Interviewer: How does a small protein grip a patch where greasy side chains lie among exposed backbone groups and charges? That is the problem posed by this site on a PglD N-terminal domain-containing protein from Pseudomonadota.

The target sequence is: MRLLIYGSREFASTVADLVRHCGYEVAGMVDDFNIGAGIVGNLDAAAKIFPPGEYGFAVAIGYSNIPARWQAWERIRAAGYRAPALVHPRAYVADNAVIGEGCMVMAGAVVDVRAQLGELVVVWPGACINHDVAVGKNTFISPNATLCGSVVIGADTFIGAASSVADHSHVPASSFIKMNSVFKDNRQ

The starting minibinder, of 65 residues, is: SFTWNYEGLSAERQAELDPYDEEARPLARELEETFASGELTAESAAEFLAQFEKIFGKMDEVVNR

Co-folded model of the target and the binder:
């Protein structure tokens, strides 16, 4: 299976590199808003040219517009495409961790025992997702962030670089945890 | 088999589309190869898309007869 990349901005090059490290070929970039070098067309055009099943997608919309990232995925899936989970060969993912469709687990990331990642979760280099953590869909875990044991992260959330989330804490959906901070709630 | 754009077609209609499908497949591969070589520009992408629109237009005419 070859992968199209949805998006053509800076994150797209990072995603293309991950795609290749996972043993996939990149077939082109798809962009609904821009034209330029490497862009094969918009999604409607690509869907006529590249049959689903022979081609899949990687979603390269970054955290600056988290809702748009999910909306693009919904359109891609409605067109019949799949998005494989992309786990870099230099990431650690425990055998019993669950990695949702469209996830990206970067080099040097750790996803520990019984962790569960929803669809389109991005785990950046050096991020550590400890045991029994649950991460909601379309969430970004930034470089060197630490999710302690049994943490729950809501959907559509941004966990900033080098931040820590205390064990058993629940981060609400659509949260923005700033870099280099500690999050702790008093729930169970 | 090449039915990803057209569902519910009779075997006769599918056979009428085969030549256009055979034309489209190598063009899609050429587009991918042009991308992979770093040679895909906005202009050449538009040229590929125009060729696809011509093929798809003919396929639409077959389907809608």
């Amino acid at each position: 299976m070859r992968l199209l990349i949805y998006g053509s901005r800076e994150f797209a090059s990072t995603v293309a590199d991950l795609v290749r490290h996972c043993g996939y070929e990149v077939a082109g970039m798809v962009d609904d808003f821009n034209i330029g070098a490497g862009i094969v067309g918009n999604l409607d055009a690509a869907a006529k040219i590249f049959p689903p099943g022979e081609y899949g997608f990687a979603v390269a919309i970054g955290y600056s517009n988290i809702p748009a990232r999910w909306q693009a995925w919904e359109r891609i899936r409605a067109a019949g495409y799949r998005a494989p989970a992309l786990v870099h060969p230099r990431a650690y993912v425990a055998d019993n961790a669950v990695i949702g469709e469209g996830c990206m687990v970067m080099a040097g990331a750790v996803v520990d025992v019984r962790a569960q990642l929803g669809e389109l979760v991005v785990v950046w280099p050096g991020a550590c997702i400890n045991h029994d953590v649950a991460v909601g869909k379309n969430t970004f875990i930034s470089p060197n962030a630490t999710l302690c044991g049994s943490v729950v992260i809501g959907a559509d959330t941004f966990i900033g670089a080098a931040s820590s989330v205390a064990d058993h804490s629940h981060v609400p959906a659509s949260s923005f945890i700033k870099m280099n901070s500690v999050f702790k709630d008093n729930r169970q | 088999s090449f039915t990803w754009n057209y569902e519910g077609l009779s075997a006769e209609r599918q056979a009428e589309l085969d030549p256009y499908d055979e034309e489209a497949r190598p063009l899609a591969r050429e587009l991918e190869e042009t991308f992979a070589s770093g040679e895909l520009t906005a202009e050449s992408a538009a040229e590929f898309l125009a060729q696809f629109e011509k093929i798809f237009g003919k396929m639409d005419e077959v389907v809608n007869r």

Designer: Covering the nonpolar surface costs nearby polar groups their water, so they need new partners. All the structures and effects here are model predictions, plausible but untested. Each trial modifies the best design so far, the parent.

Interviewer: Is the interaction with the target likely to be reinforced by R25A/E32R?

Designer: No, likely undermined. The binder's Arg25 loses its salt bridge to target Glu54. Its Glu32, on the first helix, pairs with target Arg2 and hydrogen-bonds to target Tyr55, whereas arginine there brings two positive charges together. Either replacement could be costly, and the parent stays.

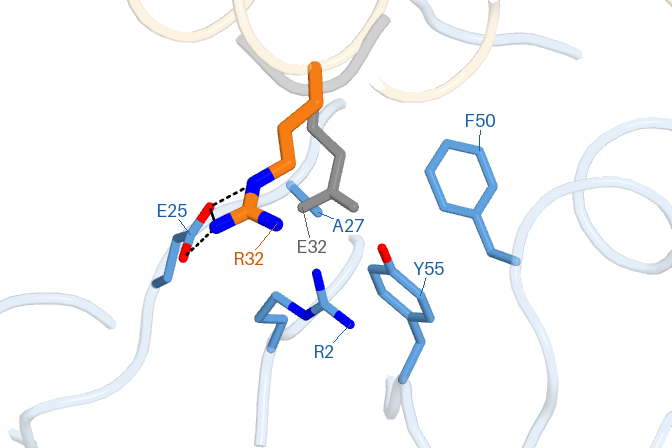
E32R near target Arg2 and Tyr55, with the old side chain gray, the new one orange and target residues blue. Each close-up shows one of several predicted models, with close polar atoms joined by dashes; a bond that most other predictions lack is treated as absent in the text.

Interviewer: Would A28R/L49N disrupt binding?

Designer: No, it is predicted to enhance binding. The binder's Ala28 and Leu49, one on each helix, only graze the target. Arg28 reaches the backbone of target Ile49 with a hydrogen bond and lies against Phe50, Pro51 and Tyr55. The binder's Asn49 hydrogen-bonds to the backbone of target Val40. Elsewhere, binder Glu53 gains a salt bridge to target Lys48, while binder Asn5 loses its bond to that residue's backbone. Satisfying exposed backbone plausibly helps, though the replacements share the credit. Both enter the parent.

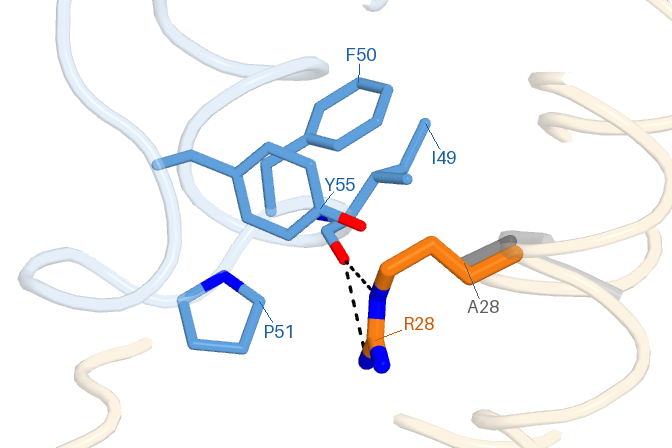
A28R beside target Ile49, Phe50, Pro51 and Tyr55.

Interviewer: Briefly: E32Q/L40I and binding?

Designer: Severely impairs it, in the prediction, leaving no reliable bound arrangement. Glutamine lacks the charge that binder Glu32 offers target Arg2. The binder's Leu40, in the loop between the helices, makes a backbone hydrogen bond to target Gly38 and rests on Val40. Isoleucine branches closer to the backbone and might disturb that fit.

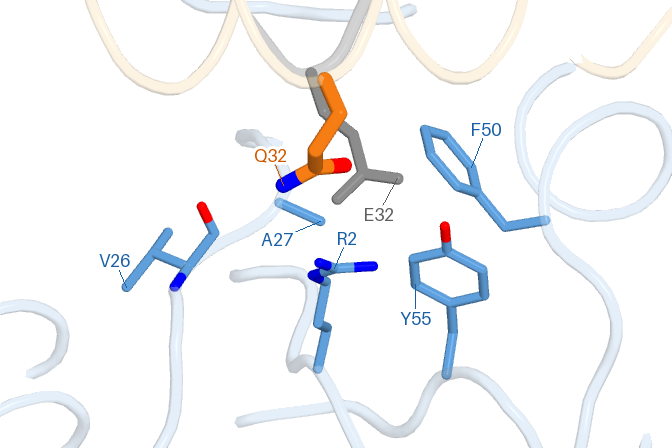
E32Q with target Arg2, Ala27, Phe50 and Tyr55.

Interviewer: Does L31E/E53D reduce the binder's affinity?

Designer: Yes, predicted affinity falls sharply, and the binder docks differently. In the parent, Leu31 covers target Val40, Ile49 and Phe50, a greasy patch that probably cannot accommodate a carboxylate. Glu31 instead meets target Tyr63 and Met179, while Asp53 pairs with target Lys178 in place of Lys48. These new contacts come with a much poorer design.

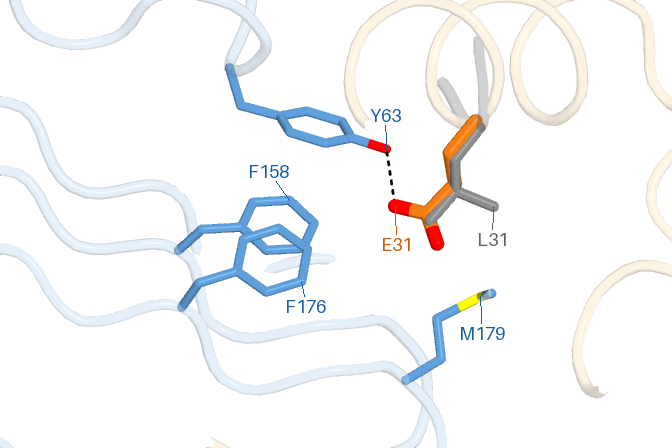
L31E with target Tyr63, Phe158, Phe176 and Met179.

Interviewer: Tell me what L40K/F52H does to affinity.

Designer: Lowers it greatly, the model suggests, with no dependable placement on the target. The binder's Leu40 sits against target Gly38 and Val40, and its Phe52, on the second helix, against target Ile49. Both replacements put polar groups into nonpolar contacts, which may explain the loss.

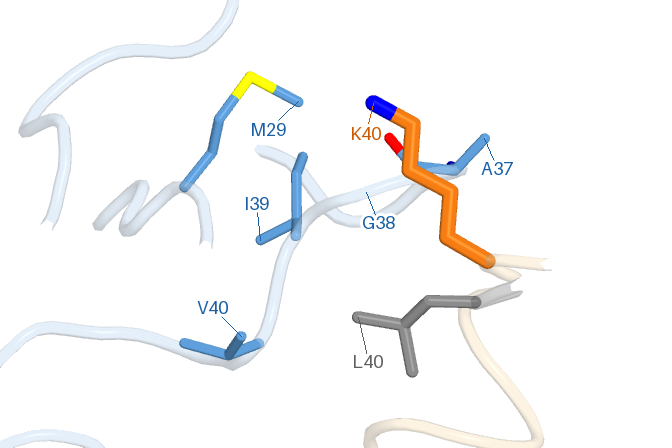
L40K near target Gly38, Ile39 and Val40.

Interviewer: Does R28P/F56P improve binding?

Designer: No, predicted binding is far worse, and no convincing complex forms. Proline cannot supply Arg28's hydrogen bond to target Ile49, or Phe56's broad contact with target Lys48 and Ile49. It also lacks the backbone NH that a helix uses, so both binder helices may suffer.

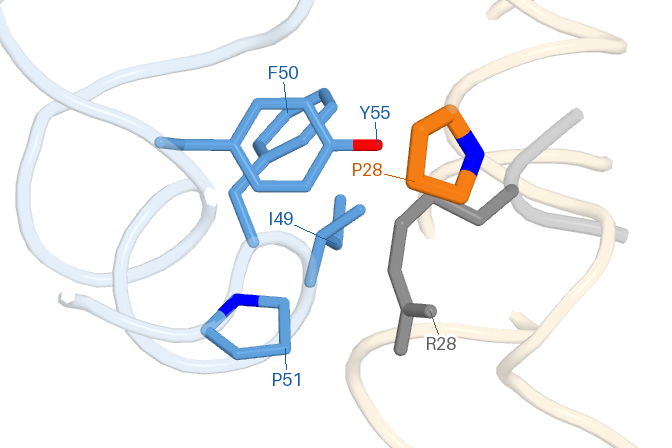
R28P near target Ile49, Phe50, Pro51 and Tyr55.

Interviewer: Is the interaction likely to be reinforced by T3L/R29D?

Designer: Yes, likely reinforced. Neither binder position, 3 in the opening loop or 29 on the first helix, holds a steady target contact before or after. Binder Phe2 and Arg28 gain packing on target Ile49, and binder Glu32 on target Phe50, while Arg28 leaves target Pro51. The benefit may be indirect, as the contacts offer no clear cause. Both replacements are carried forward.

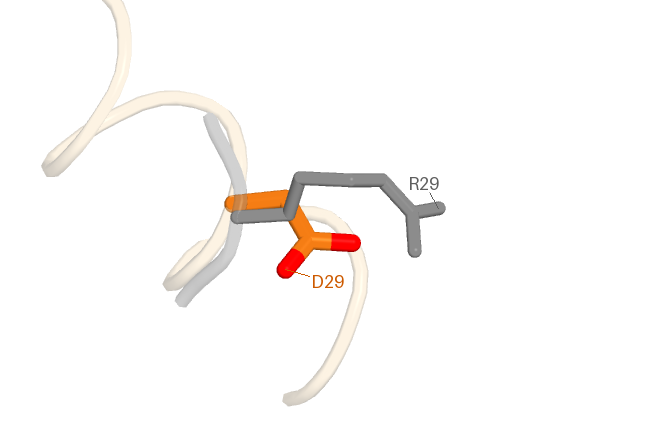
R29D, with no target residue close enough to be drawn.

Interviewer: Would S1N/E32G disrupt binding?

Designer: Yes, binding is expected to weaken. The binder's first residue only brushes target Pro51 and Glu54, whether serine or asparagine. Gly32 gives up the salt bridge to target Arg2, the hydrogen bond to Tyr55 and the packing on Ala27 and Phe50. That looks the likelier cause, especially as glycine also tends to loosen helices.

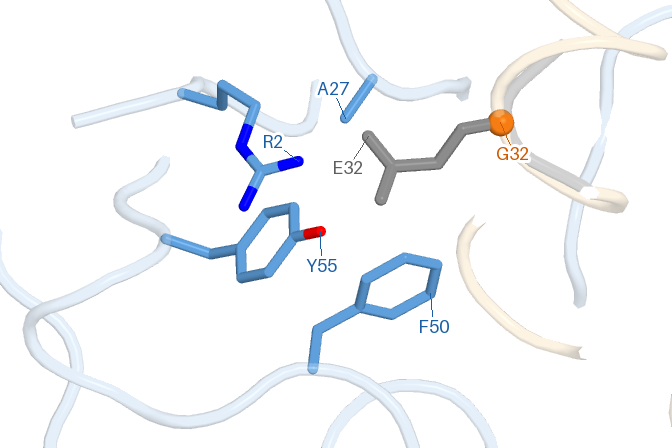
E32G facing target Arg2, Ala27, Phe50 and Tyr55.

Interviewer: Briefly: R28F/N49Q and binding?

Designer: Impairs it badly in the model, which finds no trustworthy docking. Phenylalanine could cover nonpolar surface, but its ring cannot replace Arg28's hydrogen bond to target Ile49. Glutamine keeps Asn49's amide but holds it farther out, perhaps misaligning it with the backbone of target Val40.

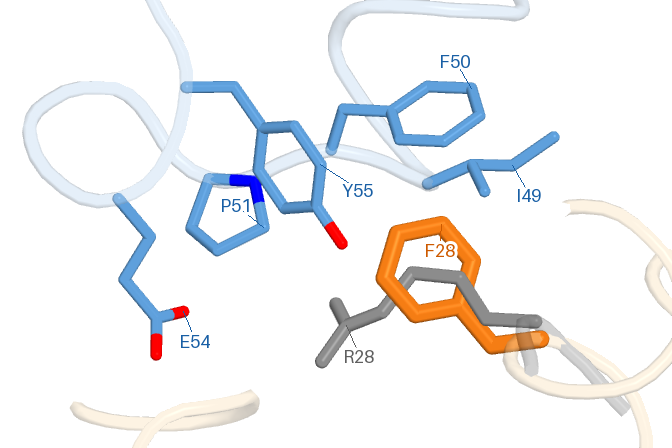
R28F near target Ile49, Phe50, Pro51 and Tyr55.

Interviewer: Does W4Q/L31H reduce affinity?

Designer: Yes, predicted affinity drops steeply, and the binder's placement becomes uncertain. In the parent, Trp4 lies against target Pro51 and Pro52, and Leu31 against target Val40 and Phe50. Aromatic rings pack well on proline, and glutamine offers no such face. Histidine is probably too polar for the leucine's place.

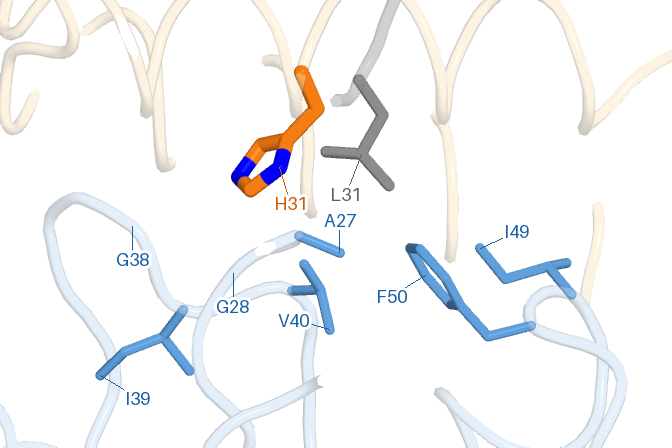
L31H near target Val40, Ile49 and Phe50.

Interviewer: Tell me what R28L/E32L does to affinity.

Designer: Lowers it substantially, as modelled. Leu28 still touches target Phe50, and Leu32 target Ala27 and Tyr55, but both hydrogen bonds and the salt bridge to target Arg2 vanish. Binder Leu31 also slips off target Val40, and a regained salt bridge from binder Arg25 to target Glu54 does not compensate. Packing alone seems insufficient for this pair of positions.

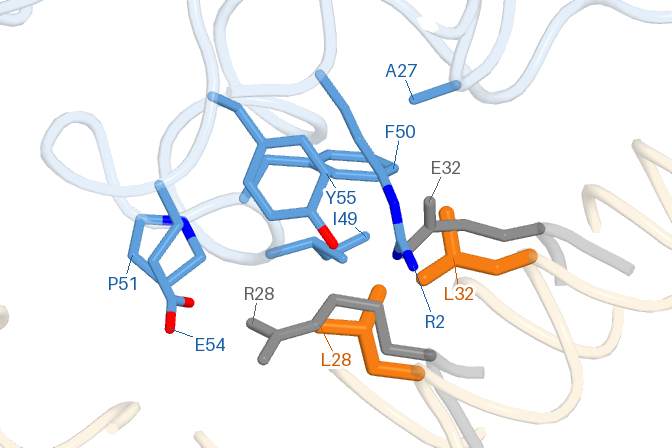
R28L/E32L with target Arg2, Ala27, Ile49, Phe50 and Tyr55.

Interviewer: Does E32M/N49L improve binding?

Designer: No, it makes predicted binding worse. Met32 packs against target Arg2, Ala27, Phe50 and Tyr55, filling much of the glutamate's space without its polar bonds. The binder's Leu49 again only skims the surface, losing the hydrogen bond to target Val40. Both losses point to the value of polar partners, though this trial cannot separate them.

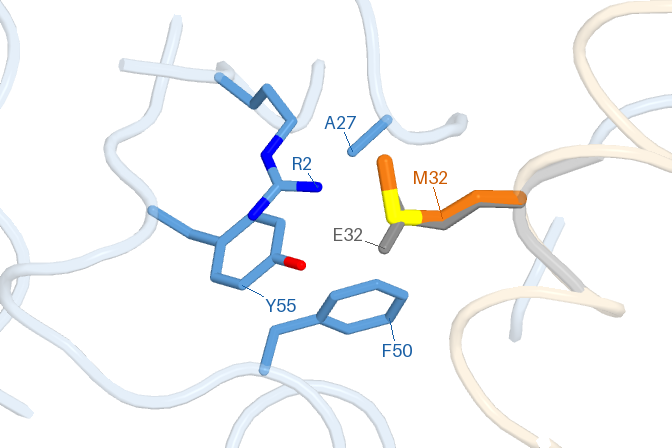
E32M against target Arg2, Ala27, Phe50 and Tyr55.

Interviewer: Is the interaction likely to be reinforced by N49A/F56E?

Designer: No, likely undermined. The binder's Ala49 has no side chain capable of bonding to target Val40. Glu56 gains a salt bridge to target Lys48 but gives up the phenylalanine's packing on target Ile49. An exposed ion pair competes with water, and may be too little recompense.

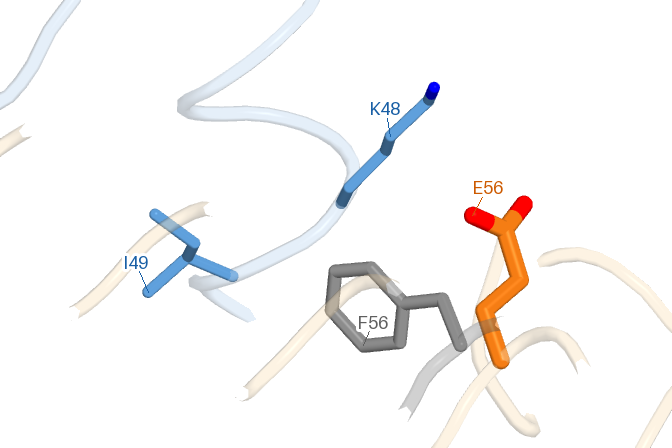
F56E beside target Lys48 and Ile49.

Interviewer: Would A42Q/F56N disrupt binding?

Designer: Yes, the prediction is weaker binding. On the binder's second helix, Ala42 touches target Ile35 and Gly36, while the larger Gln42 keeps only Ile35. Asn56 hydrogen-bonds to the backbone of target Lys48, but the ring's packing on Lys48 and Ile49 is gone. Once more, a new polar bond here accompanies a poorer design, suggesting that nonpolar coverage matters more.

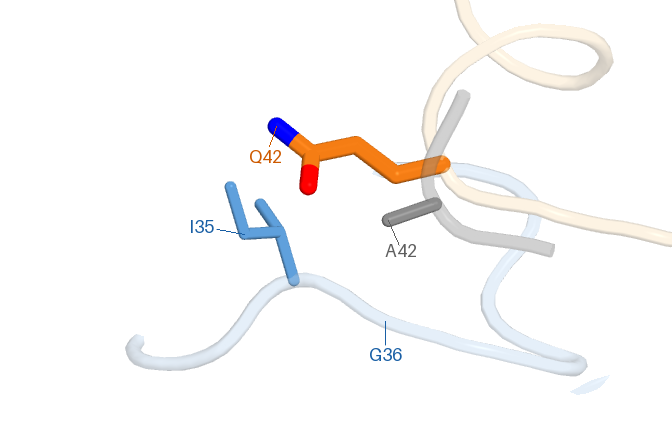
A42Q beside target Ile35 and Gly36.

Interviewer: Briefly: S1Y/L31V and binding?

Designer: Impairs it, by prediction. The binder's Tyr1 finds target Ala47 and Ala79, but the shorter Val31 scarcely reaches target Val40 and Phe50. Binder Glu32 also drifts near the like charge of target Glu25. Position 31 probably needs leucine's reach as well as its greasiness. The parent stays.

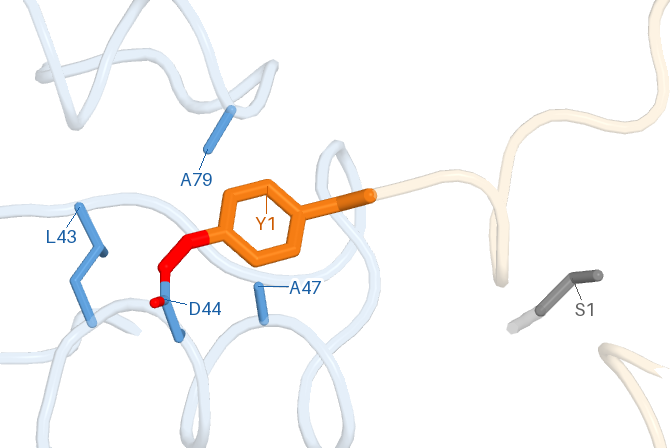
S1Y near target Leu43, Asp44, Ala47 and Ala79.

Interviewer: Which design comes out best?

Designer: The one carrying T3L/A28R/R29D/L49N. Its interface is modelled with confidence, and it is predicted to bind far better than the starting design.

Its sequence is: SFLWNYEGLSAERQAELDPYDEEARPLRDELEETFASGELTAESAAEFNAQFEKIFGKMDEVVNR

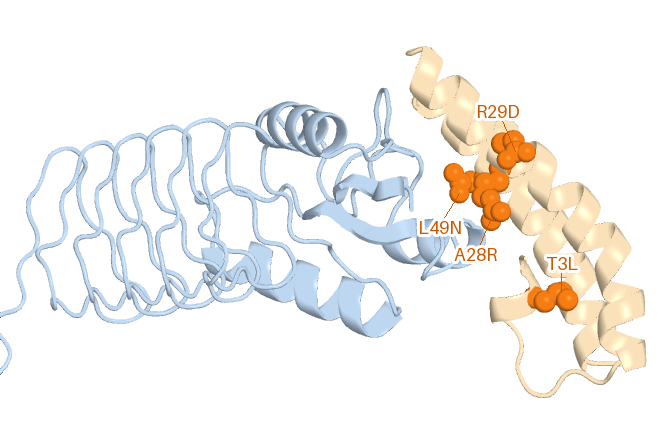
The final complex, with the target pale blue, the binder pale orange and the side chains that differ from the start as orange spheres.

Interviewer: What does this target want from a binder?

Designer: The predictions favor nonpolar coverage alongside well-placed polar bonds. For coverage, the binder offers Leu31 to target Val40 and Phe50, and Phe35 to the stretch from target Val26 to Gly28. It sets Phe2, Phe52 and Phe56 around target Ile49, and Trp4 on target Pro51 and Pro52. Its Leu40 and small Ala42 fit along the target's glycine-rich loop.

For polar bonds, the predictions favor an acid at binder position 32, facing target Arg2 and Tyr55. They also favor a long donor, arginine, at 28 and a short amide, asparagine, at 49, each reaching target backbone. Binder Glu53 adds a salt bridge to target Lys48.

Since the replacements come in pairs, each preference is an inference. Still, the predictions argue against a positive charge facing target Arg2, proline within the helices, polar or shorter side chains in the greasy contacts, and trading the bonds at binder positions 28, 32 and 49 for packing alone.